# Design review: a minibinder for the J domain-containing protein of Postia placenta

The target was the J domain-containing protein from Postia placenta.

Target sequence: MAAGKTLYDILGITQGASADTVRKAYKVKALETHPDHIVDRLKHSVHTQVRTAFDVLSDPAKRRAYDNGLNFMRTRVNVNVNMNDMQAKLARERAEWARQAETRHQERMKVLREEMLASQRRYQETMAKAELRYQERMQAMEDELRRKREAERQAEGNISETYDLAGRRSYG

Starting binder sequence: MSDLEEEIAARFLAILSTANISDEDSEDEVFEELIEPLAEELGVSVEEVKEFLEKNPGLMEILRELFRFFIREMRR

This is the structural model for those sequences.
Amino acid sequence: MAAGKTLYDILGITQGASADTVRKAYKVKALETHPDHIVDRLKHSVHTQVRTAFDVLSDPAKRRAYDNGLNFMRTRVNVNVNMNDMQAKLARERAEWARQAETRHQERMKVLREEMLASQRRYQETMAKAELRYQERMQAMEDELRRKREAERQAEGNISETYDLAGRRSYG
Amino acid sequence: MSDLEEEIAARFLAILSTANISDEDSEDEVFEELIEPLAEELGVSVEEVKEFLEKNPGLMEILRELFRFFIREMRR
Repeated sequence: MAAGKTLYDILGITQGASADTVRKAYKVKALETHPDHIVDRLKHSVHTQVRTAFDVLSDPAKRRAYDNGLNFMRTRVNVNVNMNDMQAKLARERAEWARQAETRHQERMKVLREEMLASQRRYQETMAKAELRYQERMQAMEDELRRKREAERQAEGNISETYDLAGRRSYG
Repeated sequence: MSDLEEEIAARFLAILSTANISDEDSEDEVFEELIEPLAEELGVSVEEVKEFLEKNPGLMEILRELFRFFIREMRR
């Protein structure tokens, strides 16, 4: 599946789009996502996203910084997305804006939340494993100390026996 | 990096790109303030995001590197 959604994806345009294309896309998307309808709370959130995408992409300095940040992320993330897949994703995204924004967005958020919780469980398992290894280490230390004390008692007993035998040899 | 971590990073970059960051602001303070809108975008609580990042320090490092990279880019 494709990497995370970009500001260009929000406006339904390509990363190479001209400033004029950005403005035209904003006008279309702002009208499509107008928050007049009470029933569609996700459409209100998407409208805010559309406006913030325009705020960044219409400012040459902010757009340059955003594009460079995308390049930084792509260098760190090995995403083998060819241009045909990207263009197909953008075309599908545009078709979906009018029909399915709420349902798709909610399902995606639910999946992300579940994956975050699963990652938290993996972390908790790692910490439990570390605790178990610590307890095993402490038990091994106690066992070693016990063996050391037993060896010392045996050595003291052997010395006493040897000394008793040797000490009876002669006093004379 | 997982698809979830990629999505979180992409949303963080978008939020970061909208932020008004002055030269006088503490970088650590600004970074922490960006966690709240990130949680809102993800549909989870701020505490859930903080807990996730504490348990996934590789992602936390990526977000901090992206933040520092972006600050440098904006100051050019």

All structures and effects on binding described here were predicted by computation, and none was measured.

## 1. p.Leu42Ile and p.Glu65Tyr

Together, p.Leu42Ile and p.Glu65Tyr were expected to reduce affinity relative to the starting design, which remained the current lead. Binder Leu42, in helix 2, had no consistent target contact, while Glu65, in helix 4, lay against target Phe72 and formed a salt bridge with Arg76. The mutant could not be placed reliably on the target. Losing the charge pair or adding a bulky ring may have hurt, but neither edit was tested alone.

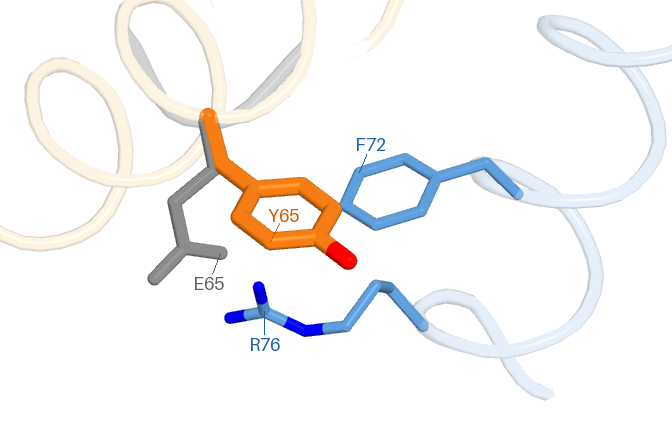
The p.Glu65Tyr edit laid onto the earlier pose, with the old side chain gray, the new one orange, and target Phe72 and Arg76 blue. Only one of the repeated predictions is pictured each time, with dashes for its possible hydrogen bonds; the text counts only contacts that most of the models share.

## 2. p.Phe52Tyr and p.Lys55Arg

The helix 3 edits p.Phe52Tyr and p.Lys55Arg left expected affinity about the same. Neither original residue had a stable partner on the target. The binder shifted, bringing its Tyr52 and Leu42 against target Trp97 without evident benefit, while its Arg55 stayed unengaged.

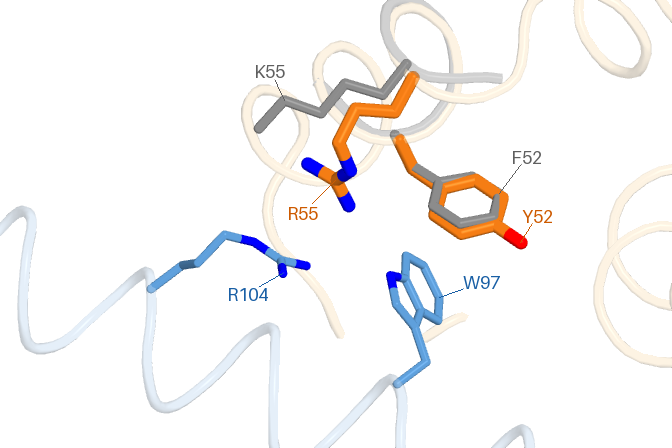
The p.Phe52Tyr and p.Lys55Arg edits in the new pose, with target Trp97 and Arg104.

## 3. p.Glu54Arg

No appreciable change in affinity was expected from p.Glu54Arg. This helix 3 position made no lasting target contact with either side chain, which probably explained why it tolerated a reversal of charge.

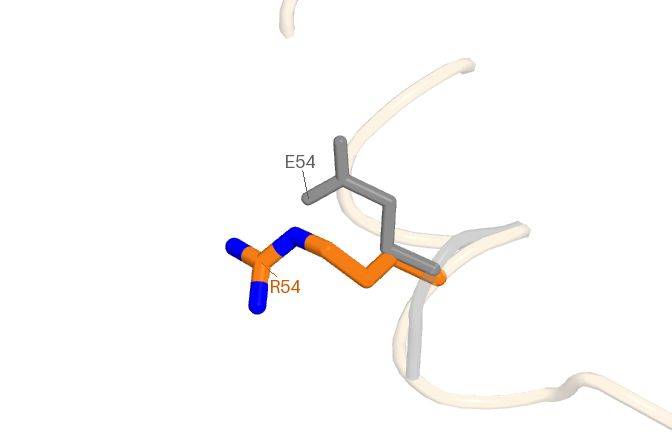
The p.Glu54Arg edit, with no target residue near enough to draw.

## 4. p.Ser17Met and p.Glu48Leu

Combining p.Ser17Met with p.Glu48Leu was expected to reduce affinity. Binder Ser17, in helix 1, had nestled against target Val56 and Tyr66, whereas binder Glu48, in helix 3, had no regular contact. The mutant's placement was uncertain. Methionine may have been too long for the space serine occupied, although the other edit could have contributed.

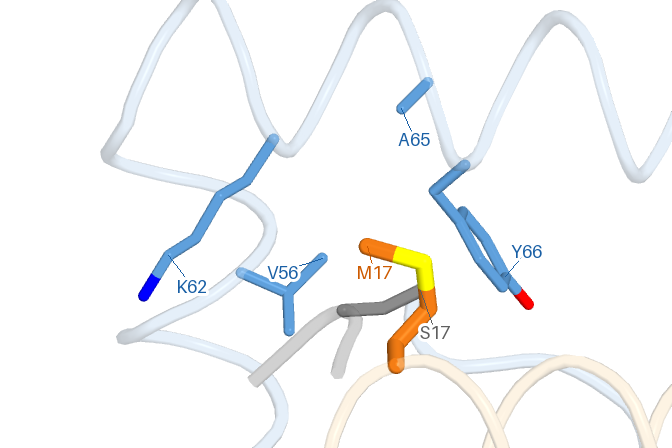
The p.Ser17Met edit with target Val56, Lys62, Ala65 and Tyr66.

## 5. p.Glu7His and p.Leu13Ile

Expected affinity fell with p.Glu7His and p.Leu13Ile, both in helix 1. Binder Glu7 had only grazed target Gly4 and Lys5, but binder Leu13 had sat against target Tyr66, Gly69 and Leu70. No dependable model of the mutant complex emerged. Isoleucine is hydrophobic like leucine but branches nearer the backbone, so a poorer fit at position 13 was one plausible cause.

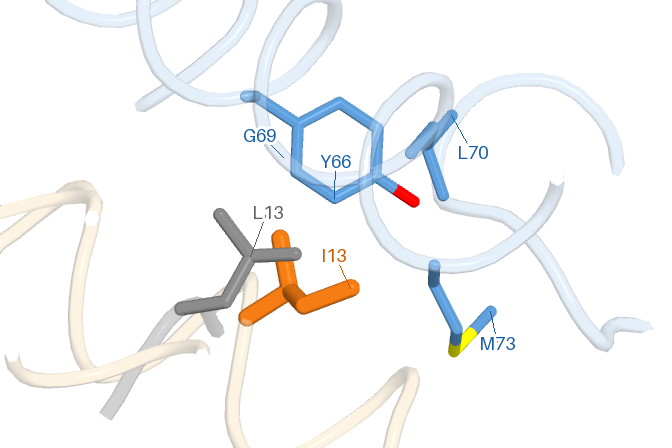
The p.Leu13Ile edit with target Tyr66, Gly69, Leu70 and Met73.

## 6. p.Leu13Ala and p.Ile62Gln

The mutant carrying p.Leu13Ala and p.Ile62Gln was expected to have greatly reduced affinity. Alanine removed most of the side chain that had met target Tyr66, Gly69 and Leu70, while glutamine replaced a helix 4 residue that had just brushed target Arg76. The new contacts could not be established. Lost hydrophobic packing was a likely cause, and either edit could have played a part.

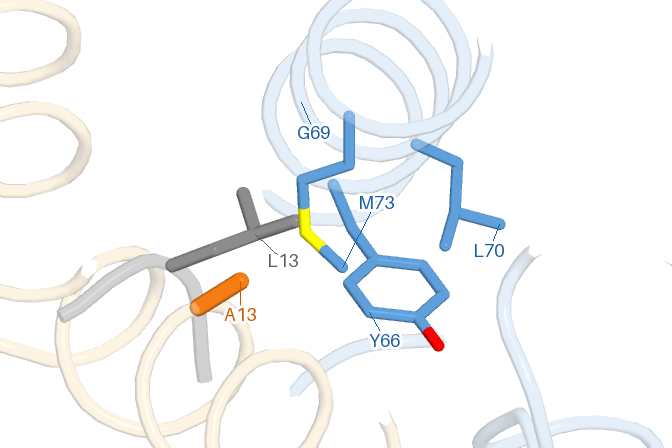
The p.Leu13Ala edit with target Tyr66, Gly69, Leu70 and Met73.

## 7. p.Glu7Trp and p.Glu73Ala

A reduction in affinity was expected from p.Glu7Trp with p.Glu73Ala. Binder Glu73, in helix 4, had contacted target Ala65 and Asn68, making a hydrogen bond to the latter that an alanine side chain cannot form. Tryptophan put a large ring where binder Glu7 had skimmed target Gly4 and Lys5. Either could have been costly, and the mutant's pose was too uncertain to tell.

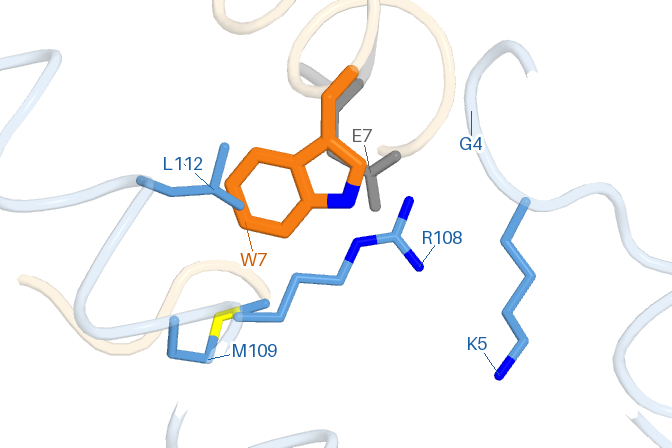
The p.Glu7Trp edit laid onto the earlier pose, with target Gly4, Lys5, Arg108, Met109 and Leu112.

## 8. p.Glu6Tyr

With p.Glu6Tyr, in helix 1, affinity was expected to hold about level. Glutamate had touched target Val77, and tyrosine reached Met73 as well. In a shifted pose, binder Asp3 met target Leu90, the backbone of binder Leu4 hydrogen-bonded to target Glu93, and binder Glu7 paired with target Arg94. The contacts did not explain the lack of gain, and the edit was not kept.

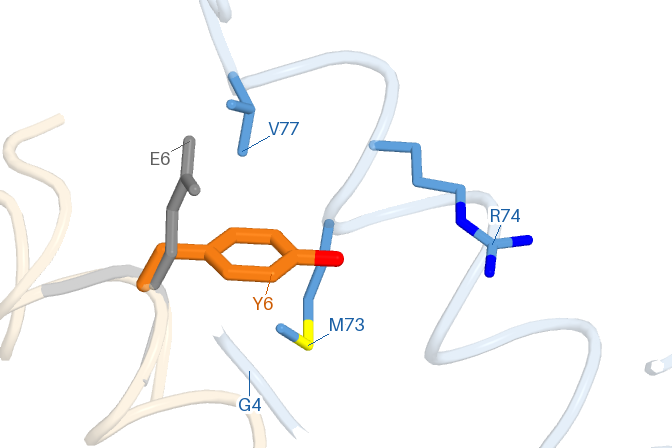
The p.Glu6Tyr edit in the new pose, with target Gly4, Met73, Arg74 and Val77.

## 9. p.Phe52Asn

The p.Phe52Asn edit made little difference to expected affinity. The binder moved so that its Asn52 rested on target Trp97, a contact phenylalanine had not maintained. Tyrosine had behaved similarly, suggesting that side-chain size mattered little here.

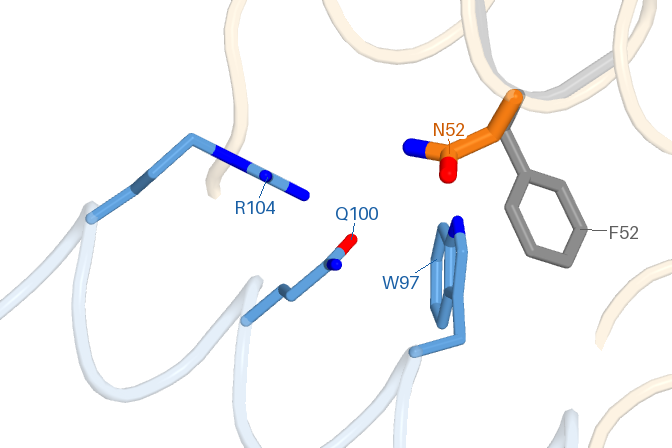
The p.Phe52Asn edit in the new pose, with target Trp97, Gln100 and Arg104.

## 10. p.Ile62Met

The p.Ile62Met edit was expected to enhance affinity, and this mutant became the current lead. Where isoleucine in helix 4 had scarcely reached target Arg76, methionine lay against both Met73 and Arg76. Its longer, flexible chain probably fitted better against the target methionine and the nonpolar stretch of the arginine.

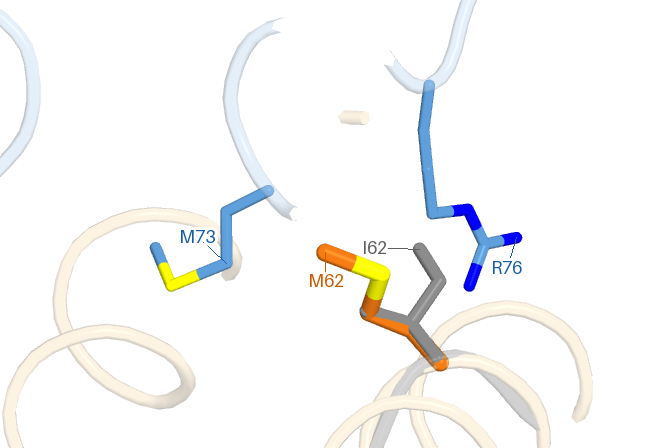
The p.Ile62Met edit in the new pose, with target Met73 and Arg76.

## 11. p.Leu66Thr and p.Phe69Ile

Adding p.Leu66Thr and p.Phe69Ile to the current lead left expected affinity essentially unchanged. In helix 4, Leu66 had covered target Gly69 and Met73, whereas threonine only brushed these and Phe72. Binder Ile69 kept phenylalanine's contacts with target Asn68 and Phe72 but lost Gly69.

As the pose shifted, binder Arg11 reached target Met1, binder Phe70 replaced Ser17 against target Tyr66, and binder Glu65 lost its salt bridge to target Arg76. Gains and losses may have balanced, and neither edit was retained.

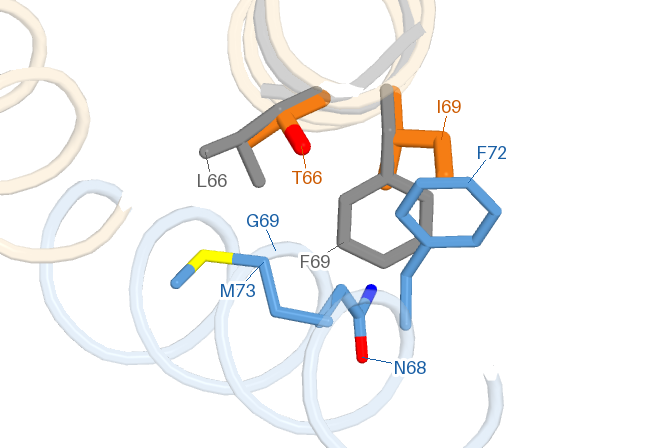
The p.Leu66Thr and p.Phe69Ile edits in the new pose, with target Asn68, Gly69, Phe72 and Met73.

## 12. p.Leu13Lys and p.Leu66Tyr

The pair p.Leu13Lys and p.Leu66Tyr was expected to reduce affinity sharply. Both binder leucines had contacted target Gly69 and Met73, with Leu13 also meeting target Tyr66 and Leu70. The mutant had no trustworthy placement. Burying a charge on this largely nonpolar patch, crowding it with a ring, or both could have accounted for the loss.

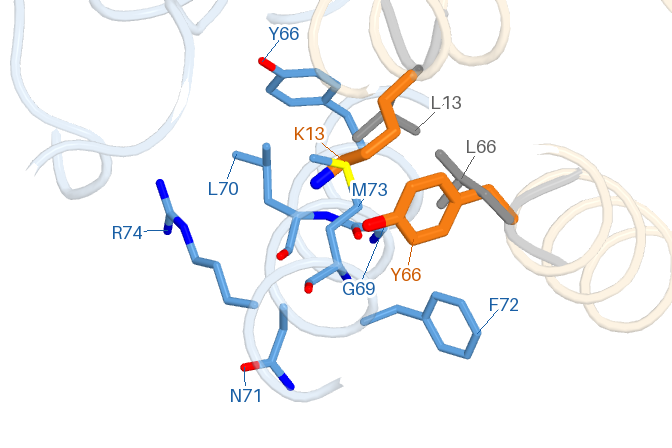
The p.Leu13Lys and p.Leu66Tyr edits laid onto the earlier pose, with target Tyr66 and Gly69 through Arg74.

## 13. p.Val44Ile and p.Met74Ser

Affinity was expected to stay much the same with p.Val44Ile and p.Met74Ser. Binder loop position 44 had no settled contact in either form. In helix 4, serine gave up methionine's contacts with target Lys62 and Ala65. The pose moved, and packing was also lost between binder Ala9 and target Met73, and between binder Glu73 and target Ala65 and Asn68. Why these losses were tolerated was unclear.

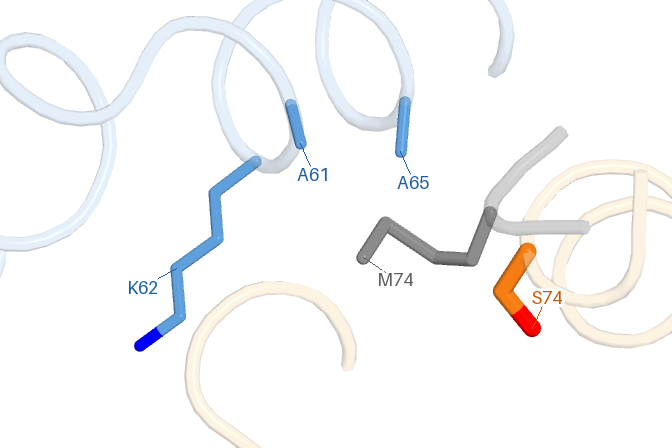
The p.Met74Ser edit with target Ala61, Lys62 and Ala65.

## 14. p.Asp3Pro

The helix 1 edit p.Asp3Pro was expected to be roughly neutral for affinity and was not kept. Aspartate had lacked a consistent partner, while proline's nonpolar ring met target Met86 and Leu90. In the altered pose, binder Glu6 and Ile8 touched target Ala3 and Trp97, respectively, and binder Glu7 formed a salt bridge with target Arg94. Binder Ala9 left target Met73, though this did not obviously account for the flat result.

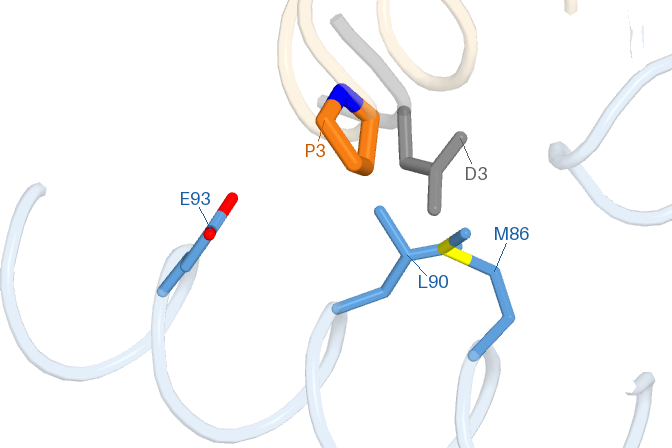
The p.Asp3Pro edit in the new pose, with target Met86, Leu90 and Glu93.

## 15. p.Glu65Gln and p.Phe69Asn

Enhanced affinity was expected from p.Glu65Gln with p.Phe69Asn, and both helix 4 edits joined Met62 in the current lead. Binder Gln65 stayed against target Phe72 and exchanged the salt bridge to Arg76 for a hydrogen bond. Binder Asn69 only grazed target Phe72, where phenylalanine had covered Asn68, Gly69 and Phe72.

Elsewhere, binder Glu6 and Met74 gained target Ala3 and Ala61, respectively, while binder Ala9 and Ser17 lost target Met73 and Tyr66. These contacts offered no clear explanation for the gain, and neither edit could be credited alone.

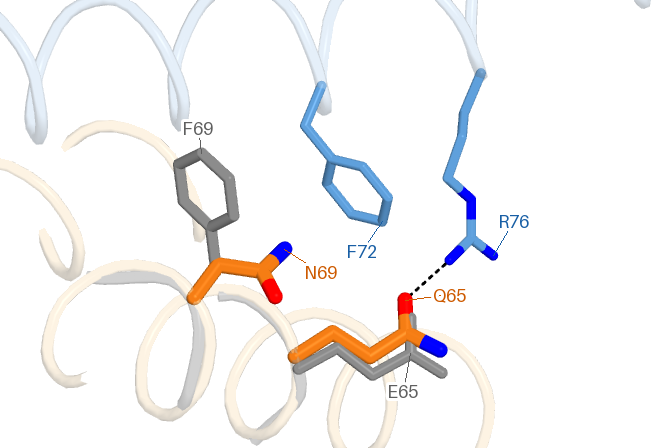
The p.Glu65Gln and p.Phe69Asn edits in the new pose, with target Phe72 and Arg76.

## 16. p.Glu47Asp

Expected affinity hardly moved with p.Glu47Asp, and the current lead stood. The edit shortened a helix 3 side chain that had no persistent target contact before or after. A salt bridge between binder Asp3 and target Arg94, present in the current lead, disappeared at no apparent cost.

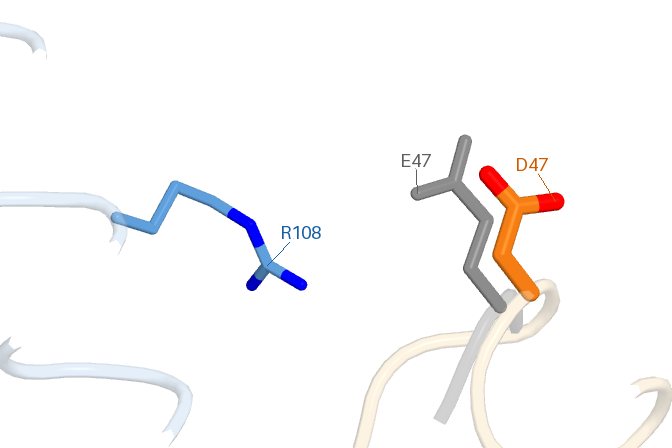
The p.Glu47Asp edit with target Arg108.

## 17. p.Asp3Pro and p.Leu42Tyr

Together, p.Asp3Pro and p.Leu42Tyr were expected to enhance affinity, and both were kept. Binder position 3 traded its salt bridge with target Arg94 for packing against Met86, Lys89 and Leu90. In helix 2, Tyr42 rested on target Trp97, which leucine had not steadily engaged. Binder Ser2 and the Leu4 backbone hydrogen-bonded to target Glu93, and Leu4 also met target Leu90.

Proline alone had been neutral in an earlier lead, so the tyrosine's aromatic contact or the combination may have mattered. The changed background left that unsettled.

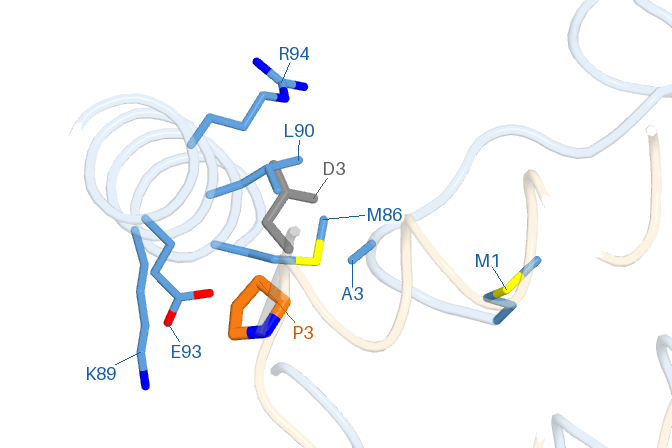
The p.Asp3Pro edit with target Met1, Ala3, Met86, Lys89, Leu90, Glu93 and Arg94.

## The final design

Mutant 17 was the best overall, with expected affinity far above that of the starting design. It carried p.Asp3Pro, p.Leu42Tyr, p.Ile62Met, p.Glu65Gln and p.Phe69Asn.

Final binder sequence: MSPLEEEIAARFLAILSTANISDEDSEDEVFEELIEPLAEEYGVSVEEVKEFLEKNPGLMEMLRQLFRNFIREMRR

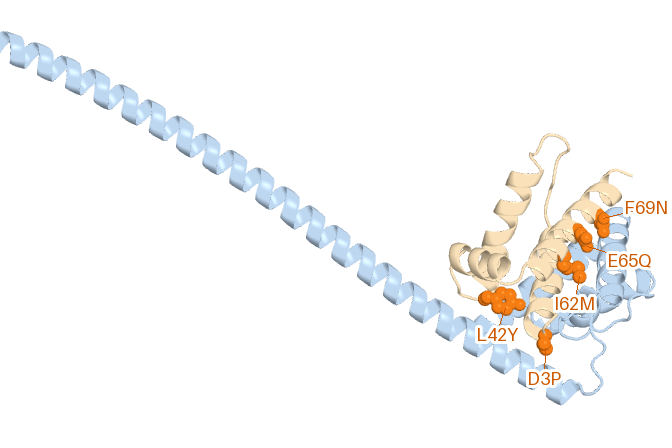
The final complex, with the target pale blue, the binder pale orange and the side chains that differ from the start as orange spheres.

## What this target wants from a binder

The predictions favored nonpolar side chains from binder helices 1 and 4 against the target surface running from Tyr66 to Arg76. Methionine at binder position 62 was the only edit to help on its own. Leucine appeared preferable at 13, since every mutant replacing it fared worse, although each carried a second edit. Leucine also suited 66, where threonine was tolerated alongside Ile69. Neutral, polar Gln65 and Asn69 were favored as a pair, so the binder needed neither a charge at 65 nor a ring at 69.

On a second surface, the predictions favored binder Pro3 against target Met86, Lys89 and Leu90, combined with binder Tyr42 against target Trp97. Merely reaching Trp97 was not enough in other mutants. Binder positions 6, 44, 47, 52, 54, 55 and 74 tolerated the replacements tried.

The predictions most strongly disfavored Ala13 with Gln62, and Lys13 with Tyr66. They also argued against the binder pairs His7 with Ile13, Trp7 with Ala73, Met17 with Leu48, and Ile42 with Tyr65. These paired results suggested avoiding lost packing or buried charge at 13, and extra bulk at 7, 17, 65 and 66.